The starting design is a 117-residue nanobody that sits against a helix and the adjoining loop and strand residues of the rhodanese domain of human M-phase inducer phosphatase 1. All structures and binding effects described here are computed, not measured.

Target sequence: LIKEFVIIDCRYPYEYEGGHIKGAVNLHMEEEVEDFLLKKPIVPTDGKRVIVVFHCEFSSERGPRMCRYVRERDRLGNEYPKLHYPELYVLKGGYKEFFMKCQSYCE

Starting nanobody: QLQLVESGGGLVQAGGSMRLSCAASGFIFDDYTGWHRQAPGKQRELVAKILYGTITYDDSVKGRFTISRDNTKNTVYLQMNSLKVEDTAVYYCAADTFEGTRLGDYWGQGTQVTVSS

Folding the sequences together gives this model.
């Protein structure tokens, strides 16, 4: 099945403006991420699954923290085990590692 | 390698008490941790949860059940007092944790609690 990927860049705007993964959405505040993902959940095209990938510069703090925040809010809004976003990931190594390995996918 | 193992269930008379334990291996409890139960012919339902330090109970168990976590033993407990026949169910421990880069949810195999009148 076709998957729909959503990449959340959790860095501050000046970091995002200095270079980011193509197609990533810059959301560094918890309210922004909740509004984007949960206020009106993303409804995938028929047969698709939505995968959300969070990252920051190194994916050691801000990225994982935001990922956990989204799961928390998703659980509060649903009866366990139901989730709008069962597939949440953190980008290993963050933007730094991704840029070093995959520069052509950055802008 | 990530596992949750429940223990402490069994037969108990109404009005009695019982403590369930849930031991984690392969990770440390640090996010969602909860107890759920499934009675015969019913859907699995939340009993109690800890989510970022906030504890929430289903209305049917408030004042009777207490969830707690012991980080030194990497174990979550459910203390059940004033048990009723309607508390009879299989009790499941559930937790969210990272497995590598994926944030997943994990369940134990359950422990039976039977409350007799």
């Amino acid at each position: 099945l076709i998957k729909e990927f959503v990449i959340i860049d959790c860095r501050y705007p000046y970091e995002y403006e200095g270079g980011h993964i193509k197609g990533a959405v810059n959301l560094h505040m918890e309210e922004e991420v909740e509004d984007f993902l949960l206020k009106k959940p993303i409804v995938p095209t028929d047969g698709k699954r939505v995968i959300v990938v969070f990252h920051c510069e190194f994916s050691s703090e801000r990225g994982p923290r935001m990922c956990r925040y989204v799961r928390e809010r998703d659980r509060l809004g649903n009866e366990y085990p139901k989730l709008h976003y069962p597939e949440l990931y953190v980008l290993k190594g963050g933007y730094k590692e991704f840029f070093m390995k995959c520069q052509s996918y950055c802008e | 390698q990530l596992q949750l193992v429940e223990s402490g269930g069994g037969l108990v008379q109404a009005g009695g008490s019982m403590r369930l334990s849930c031991a984690a291996s392969g990770f440390i409890f640090d996010d969602y941790t909860g107890w759920h139960r499934q009675a015969p012919g019913k859907q699995r339902e939340l009993v109690a949860k800890i989510l970022y330090g906030t504890i929430t109970y289903d209305d049917s168990v408030k004042g009777r059940f207490t969830i707690s976590r012991d980080n030194t033993k990497n174990t979550v407990y459910l203390q059940m007092n004033s048990l009723k026949v309607e508390d009879t169910a299989v009790y499941y421990c559930a937790a969210d944790t990272f497995e590598g880069t994926r944030l997943g949810d994990y369940w134990g195999q359950g422990t039976q609690v039977t409350v007799s009148s």

Numbering runs sequentially along each chain, not by an antibody scheme. In the binder's CDR3, Phe98 rests on target Pro64, Cys67, Arg68 and Val90, while binder Thr101 and Leu103 pair their backbones with target Val90 and Leu88. Binder Asp31, Asp96 and Asp105 form salt bridges with target arginines. CDR2 lies over target Glu72, and binder Tyr32, His36 and Trp107 gather around target Tyr80.

In trial 1, p.Ala94Tyr is predicted to have essentially no effect on binding. The CDR3 alanine grazes target Tyr80, and the much larger tyrosine only brushes target Arg71. New framework contacts come with losses in CDR1 and CDR2, which may cancel out. The starting design remains the baseline.

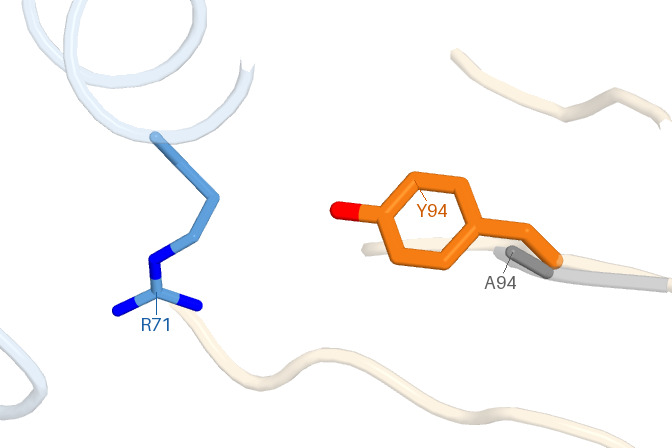
The p.Ala94Tyr site near target Arg71, with the old binder laid onto the new pose, the old side chain gray, the new one orange and the target blue. These views use one predicted model apiece and draw its polar contacts as dashes; the text follows the consensus of the predictions, so the two can differ.

Trial 2 combines p.Ile28Thr and p.Asp31Gly in CDR1 with p.Asp105Pro in CDR3, and the variant is computed to be slightly affinity-enhancing. Binder position 28 makes no lasting contact in either form. Removing the aspartates costs salt bridges to target Arg68 and Arg75 and a hydrogen bond to target Tyr80, so the contacts do not explain the gain. All three substitutions enter the baseline.

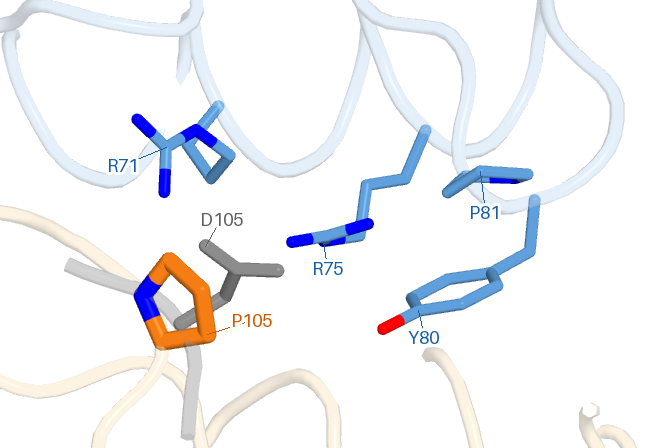
The p.Asp105Pro substitution beside target Arg71, Arg75, Tyr80 and Pro81.

In trial 3, the CDR3 variant with p.Glu99Asp, p.Thr101Asp and p.Arg102Lys shows about the same predicted binding. Binder position 99 stays off the interface, Asp101 keeps the backbone hydrogen bond to target Val90, and binder Lys102 lies against target Tyr89 as the arginine does. These preserved contacts probably account for the tolerance, and the baseline is unchanged.

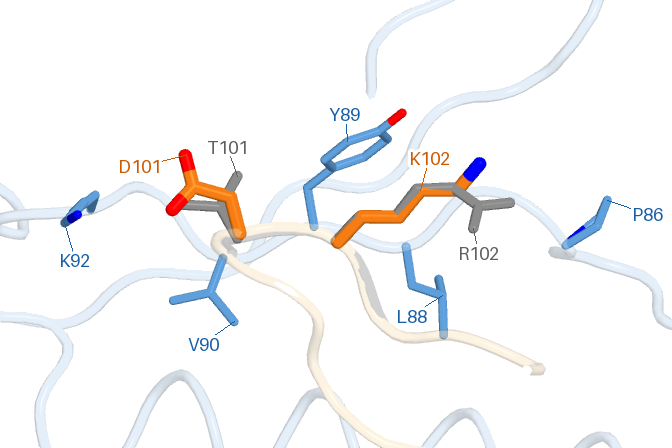
The p.Thr101Asp and p.Arg102Lys substitutions with target Tyr89, Val90, Lys92 and neighbors.

In trial 4, p.Leu51Arg in CDR2 with p.Asp96Arg and p.Gly104Gln in CDR3 is predicted to weaken binding greatly. In the baseline, binder Leu51 touches target Arg75 and Leu76, and binder Asp96 pairs with target Arg71 and Arg75. The variant cannot be placed reliably, so repulsion between added arginines and this basic surface is only a plausible explanation. The set is discarded.

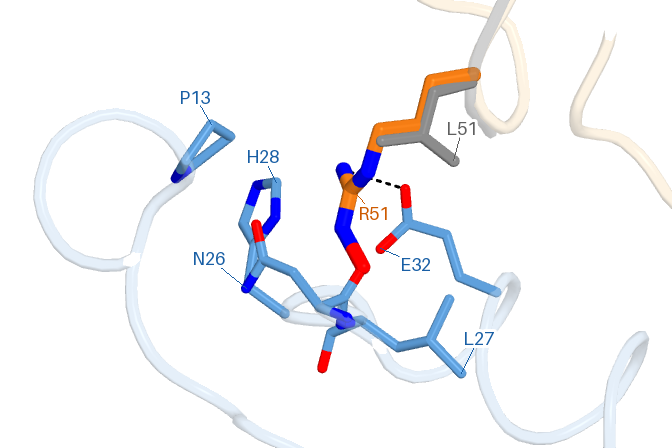
The p.Leu51Arg site, old binder overlaid on the new pose, with target Pro13, Asn26, Leu27, His28 and Glu32.

Variant p.Thr101Phe, in trial 5, is modelled as affinity-lowering. The CDR3 threonine bonds through its backbone to target Val90 and touches target Lys92. Phenylalanine gives up both for target Tyr89, and binder Phe98 loses target Pro64 and Cys67. The ring appears to draw the loop out of register with the strand, and Thr101 is kept.

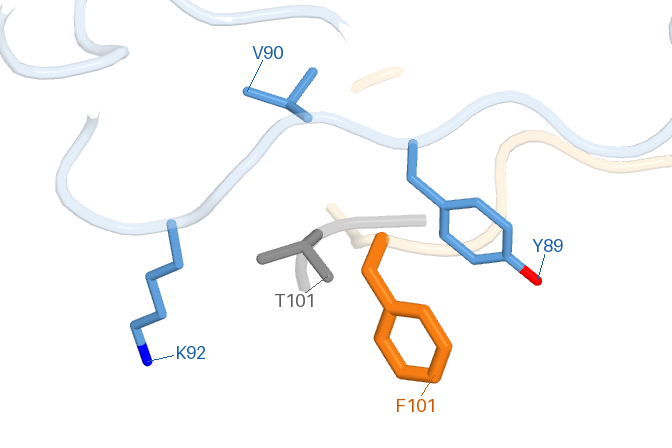
The p.Thr101Phe substitution with target Tyr89, Val90 and Lys92.

The p.Phe98Trp variant of trial 6 shows essentially unchanged computed binding. Tryptophan still covers target Cys67, Arg68 and Val90, though no longer Pro64. This patch seems to accept a larger aromatic ring from CDR3 without rewarding it, and the baseline retains phenylalanine.

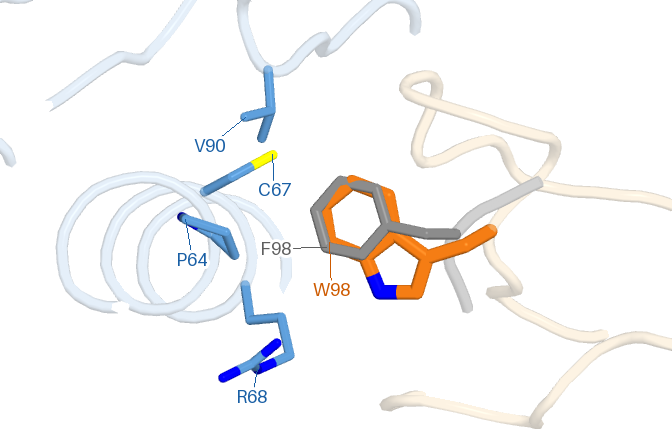
The p.Phe98Trp substitution against target Pro64, Cys67, Arg68 and Val90.

In trial 7, p.Gly31Asp in CDR1 with p.Gly104Thr and p.Pro105Asp in CDR3 is expected to weaken binding. Binder Asp105 forms salt bridges with target Arg71 and Arg75, but binder Asp31 and Thr104 make little or no contact. The nanobody shifts, separating its Tyr32, His36 and Leu51 from target Arg75, Tyr80 and Leu76, respectively. These losses may outweigh the new charge pairs, although no single substitution can be blamed. None is kept.

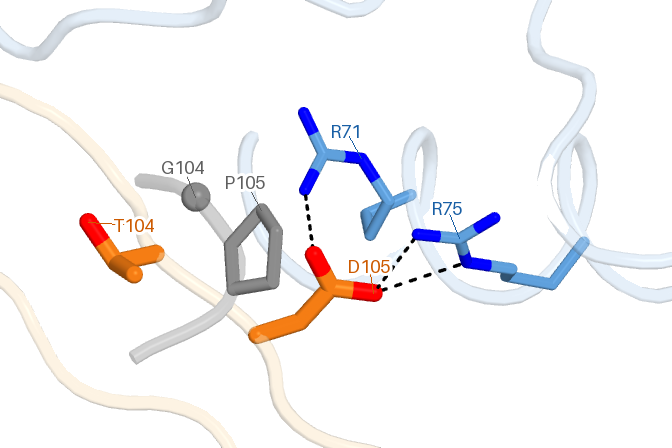
The p.Pro105Asp and p.Gly104Thr substitutions near target Arg71 and Arg75.

In trial 8, variant p.Tyr52Arg is predicted to be affinity-enhancing. The CDR2 tyrosine hydrogen-bonds to target Glu72 and touches target Leu76, whereas arginine lies along Glu72 and forms a salt bridge with it. Matching this acidic spot on an otherwise arginine-rich helix is the likely benefit. Arg52 joins the baseline.

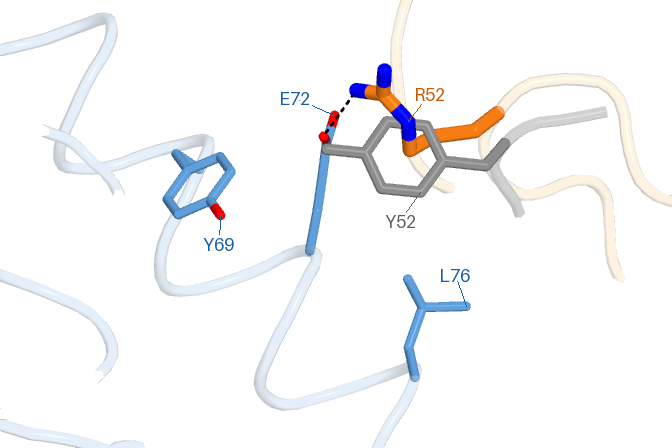
The p.Tyr52Arg substitution with target Tyr69, Glu72 and Leu76.

The p.Leu103Asp variant of trial 9 shows greatly reduced binding in the model. The CDR3 leucine nestles among target Cys67, Arg68, Arg71 and Leu88 and pairs its backbone with Leu88. Aspartate holds none of these contacts, and the pose moves. A short, charged side chain is probably ill suited to a site lined by nonpolar groups and arginine stems. Leu103 stays.

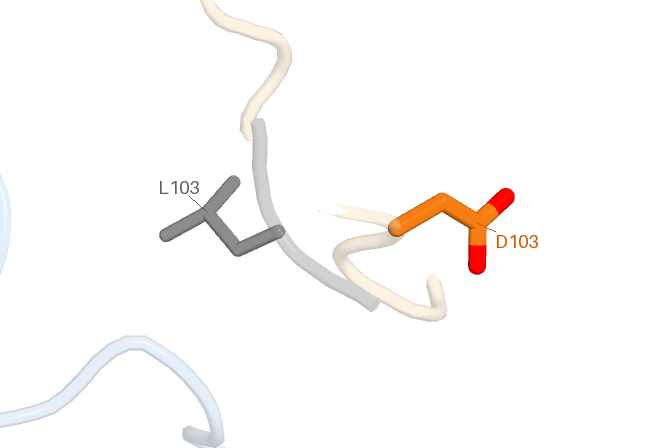
The p.Leu103Asp site, with the old binder superimposed on the new pose.

In trial 10, p.Tyr32Asp in CDR1 with p.Phe98Tyr and p.Thr101Met in CDR3 is computed to weaken binding sharply. Binder Asp32 trades packing on target Arg75 for a salt bridge and hydrogen-bonds to target Tyr80. Binder Tyr98 adds a hydrogen bond to the backbone of target Pro64, and binder Met101 preserves the pairing with target Val90. These seemingly favorable contacts leave the drop unexplained, and the baseline stands.

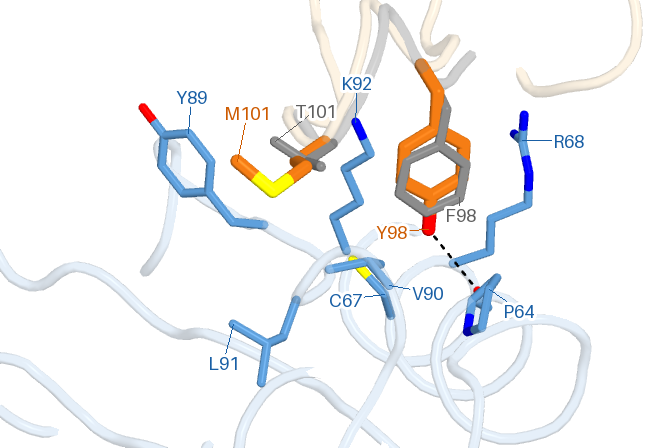
The p.Phe98Tyr and p.Thr101Met substitutions among target residues including Pro64, Arg68, Val90 and Lys92.

Variant p.Thr101Ile, in trial 11, is predicted to be affinity-lowering. Like phenylalanine, isoleucine turns to target Tyr89 and loses the backbone bond to target Val90, here with a shift in pose. Because isoleucine shares threonine's branching, its extra bulk or missing hydroxyl may be responsible. It is not adopted.

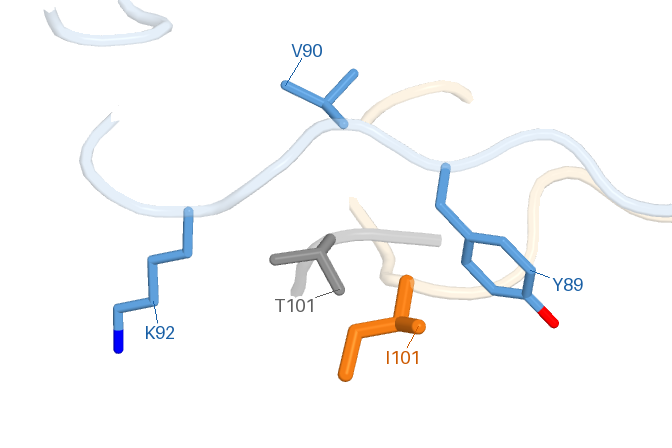
The p.Thr101Ile substitution with target Tyr89, Val90 and Lys92.

In trial 12, the CDR3 variant with p.Phe98Val, p.Arg102Lys and p.Pro105Asp shows reduced predicted binding. Binder Lys102 keeps its contact with target Tyr89, and binder Asp105 engages target Arg75 and Tyr80. Valine, however, fails to reach the patch that binder Phe98 covers. That lost packing is the likeliest cause, though it is not tested alone. The baseline is unchanged.

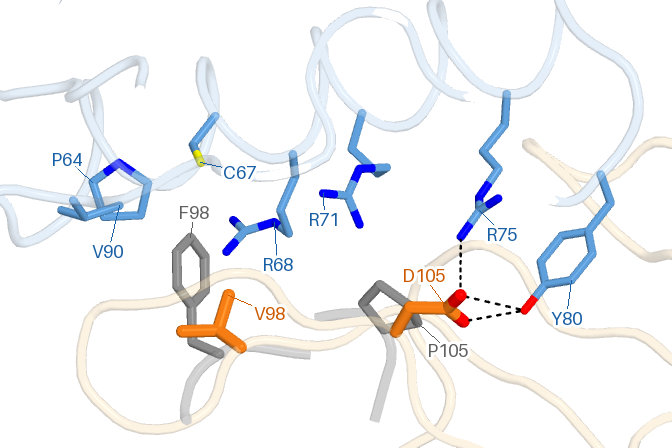
The p.Phe98Val and p.Pro105Asp substitutions with target residues including Pro64, Cys67, Arg75 and Tyr80.

In trial 13, p.Pro105Asp alone is predicted to improve binding. The CDR3 proline only skims target Arg71 and Arg75, while aspartate forms a salt bridge with Arg75 and both hydrogen-bonds to and rests against target Tyr80. Its benefit here suggests that accompanying substitutions drive the declines in trials 7 and 12. This return to the starting residue is carried forward.

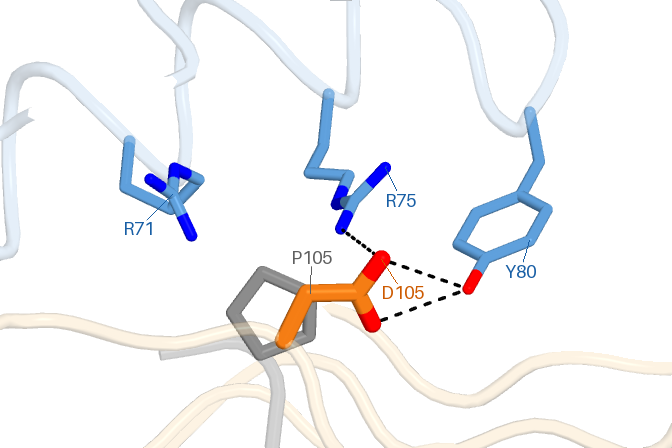
The p.Pro105Asp substitution beside target Arg71, Arg75 and Tyr80.

Variant p.Leu51Asp, in trial 14, is modelled as strongly affinity-lowering. The CDR2 leucine spans target Glu72, Arg75 and Leu76. Aspartate touches only Glu72, bringing two negative charges together, and binder Arg52 no longer lies along that glutamate. Repulsion and lost nonpolar contact probably both contribute, and Leu51 is retained.

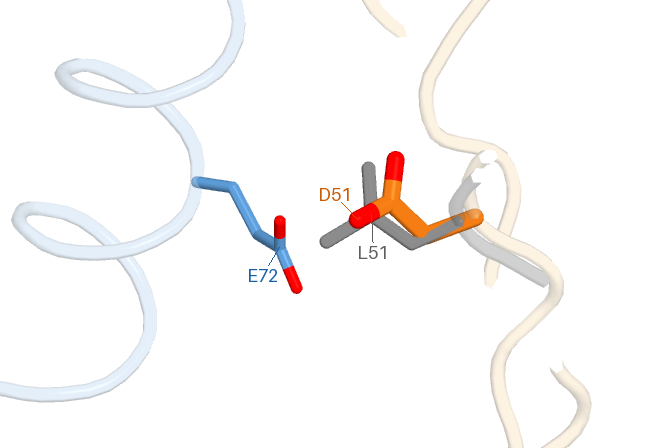
The p.Leu51Asp site near target Glu72, with the old binder overlaid on the new pose.

The p.Asp30Arg variant of trial 15 shows slightly reduced computed binding. The CDR1 aspartate sits at the fringe of target Arg68 and Glu72. Arginine makes fuller contact with Arg68, but the proximity of like charges may more than offset this. The substitution is not kept.

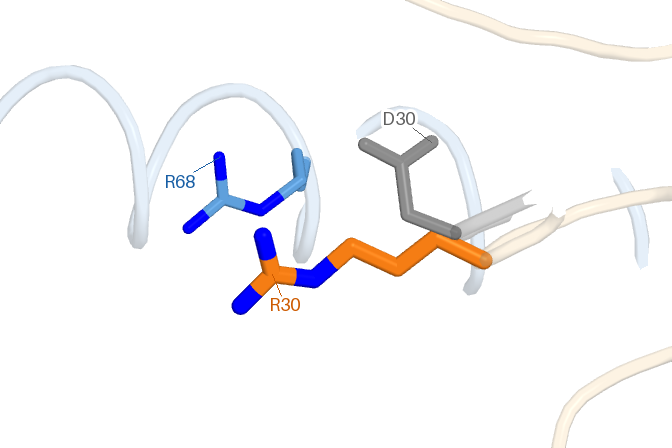
The p.Asp30Arg substitution next to target Arg68.

The best design is the baseline set in trial 13, which differs from the start by p.Ile28Thr, p.Asp31Gly and p.Tyr52Arg. It is predicted to bind far better than the starting nanobody, with a confidently modelled interface.

Final nanobody: QLQLVESGGGLVQAGGSMRLSCAASGFTFDGYTGWHRQAPGKQRELVAKILRGTITYDDSVKGRFTISRDNTKNTVYLQMNSLKVEDTAVYYCAADTFEGTRLGDYWGQGTQVTVSS

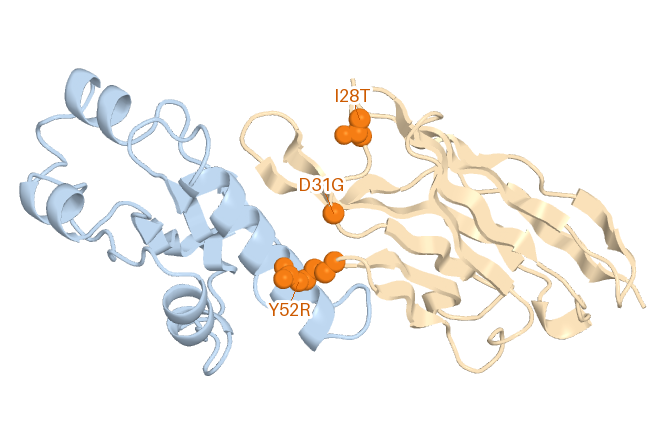
The final complex, with the target pale blue, the binder pale orange and side chains that differ from the start as orange spheres.

For this target, the predictions favor an interface carried largely by CDR3. They prefer an aromatic ring at binder position 98, either phenylalanine or tryptophan, leucine at 103, and a small polar residue at 101 that preserves backbone pairing with target Val90. Aspartates at binder positions 96 and 105 complement target Arg71 and Arg75, while binder Tyr32, His36 and Trp107 surround target Tyr80. In CDR2, nonpolar Leu51 and positive Arg52 suit the surface around target Glu72. The predictions disfavor aspartate in place of binder Leu51 or Leu103, phenylalanine or isoleucine at binder position 101 and, more tentatively, a small side chain at 98 or added positive charge facing the target's arginines.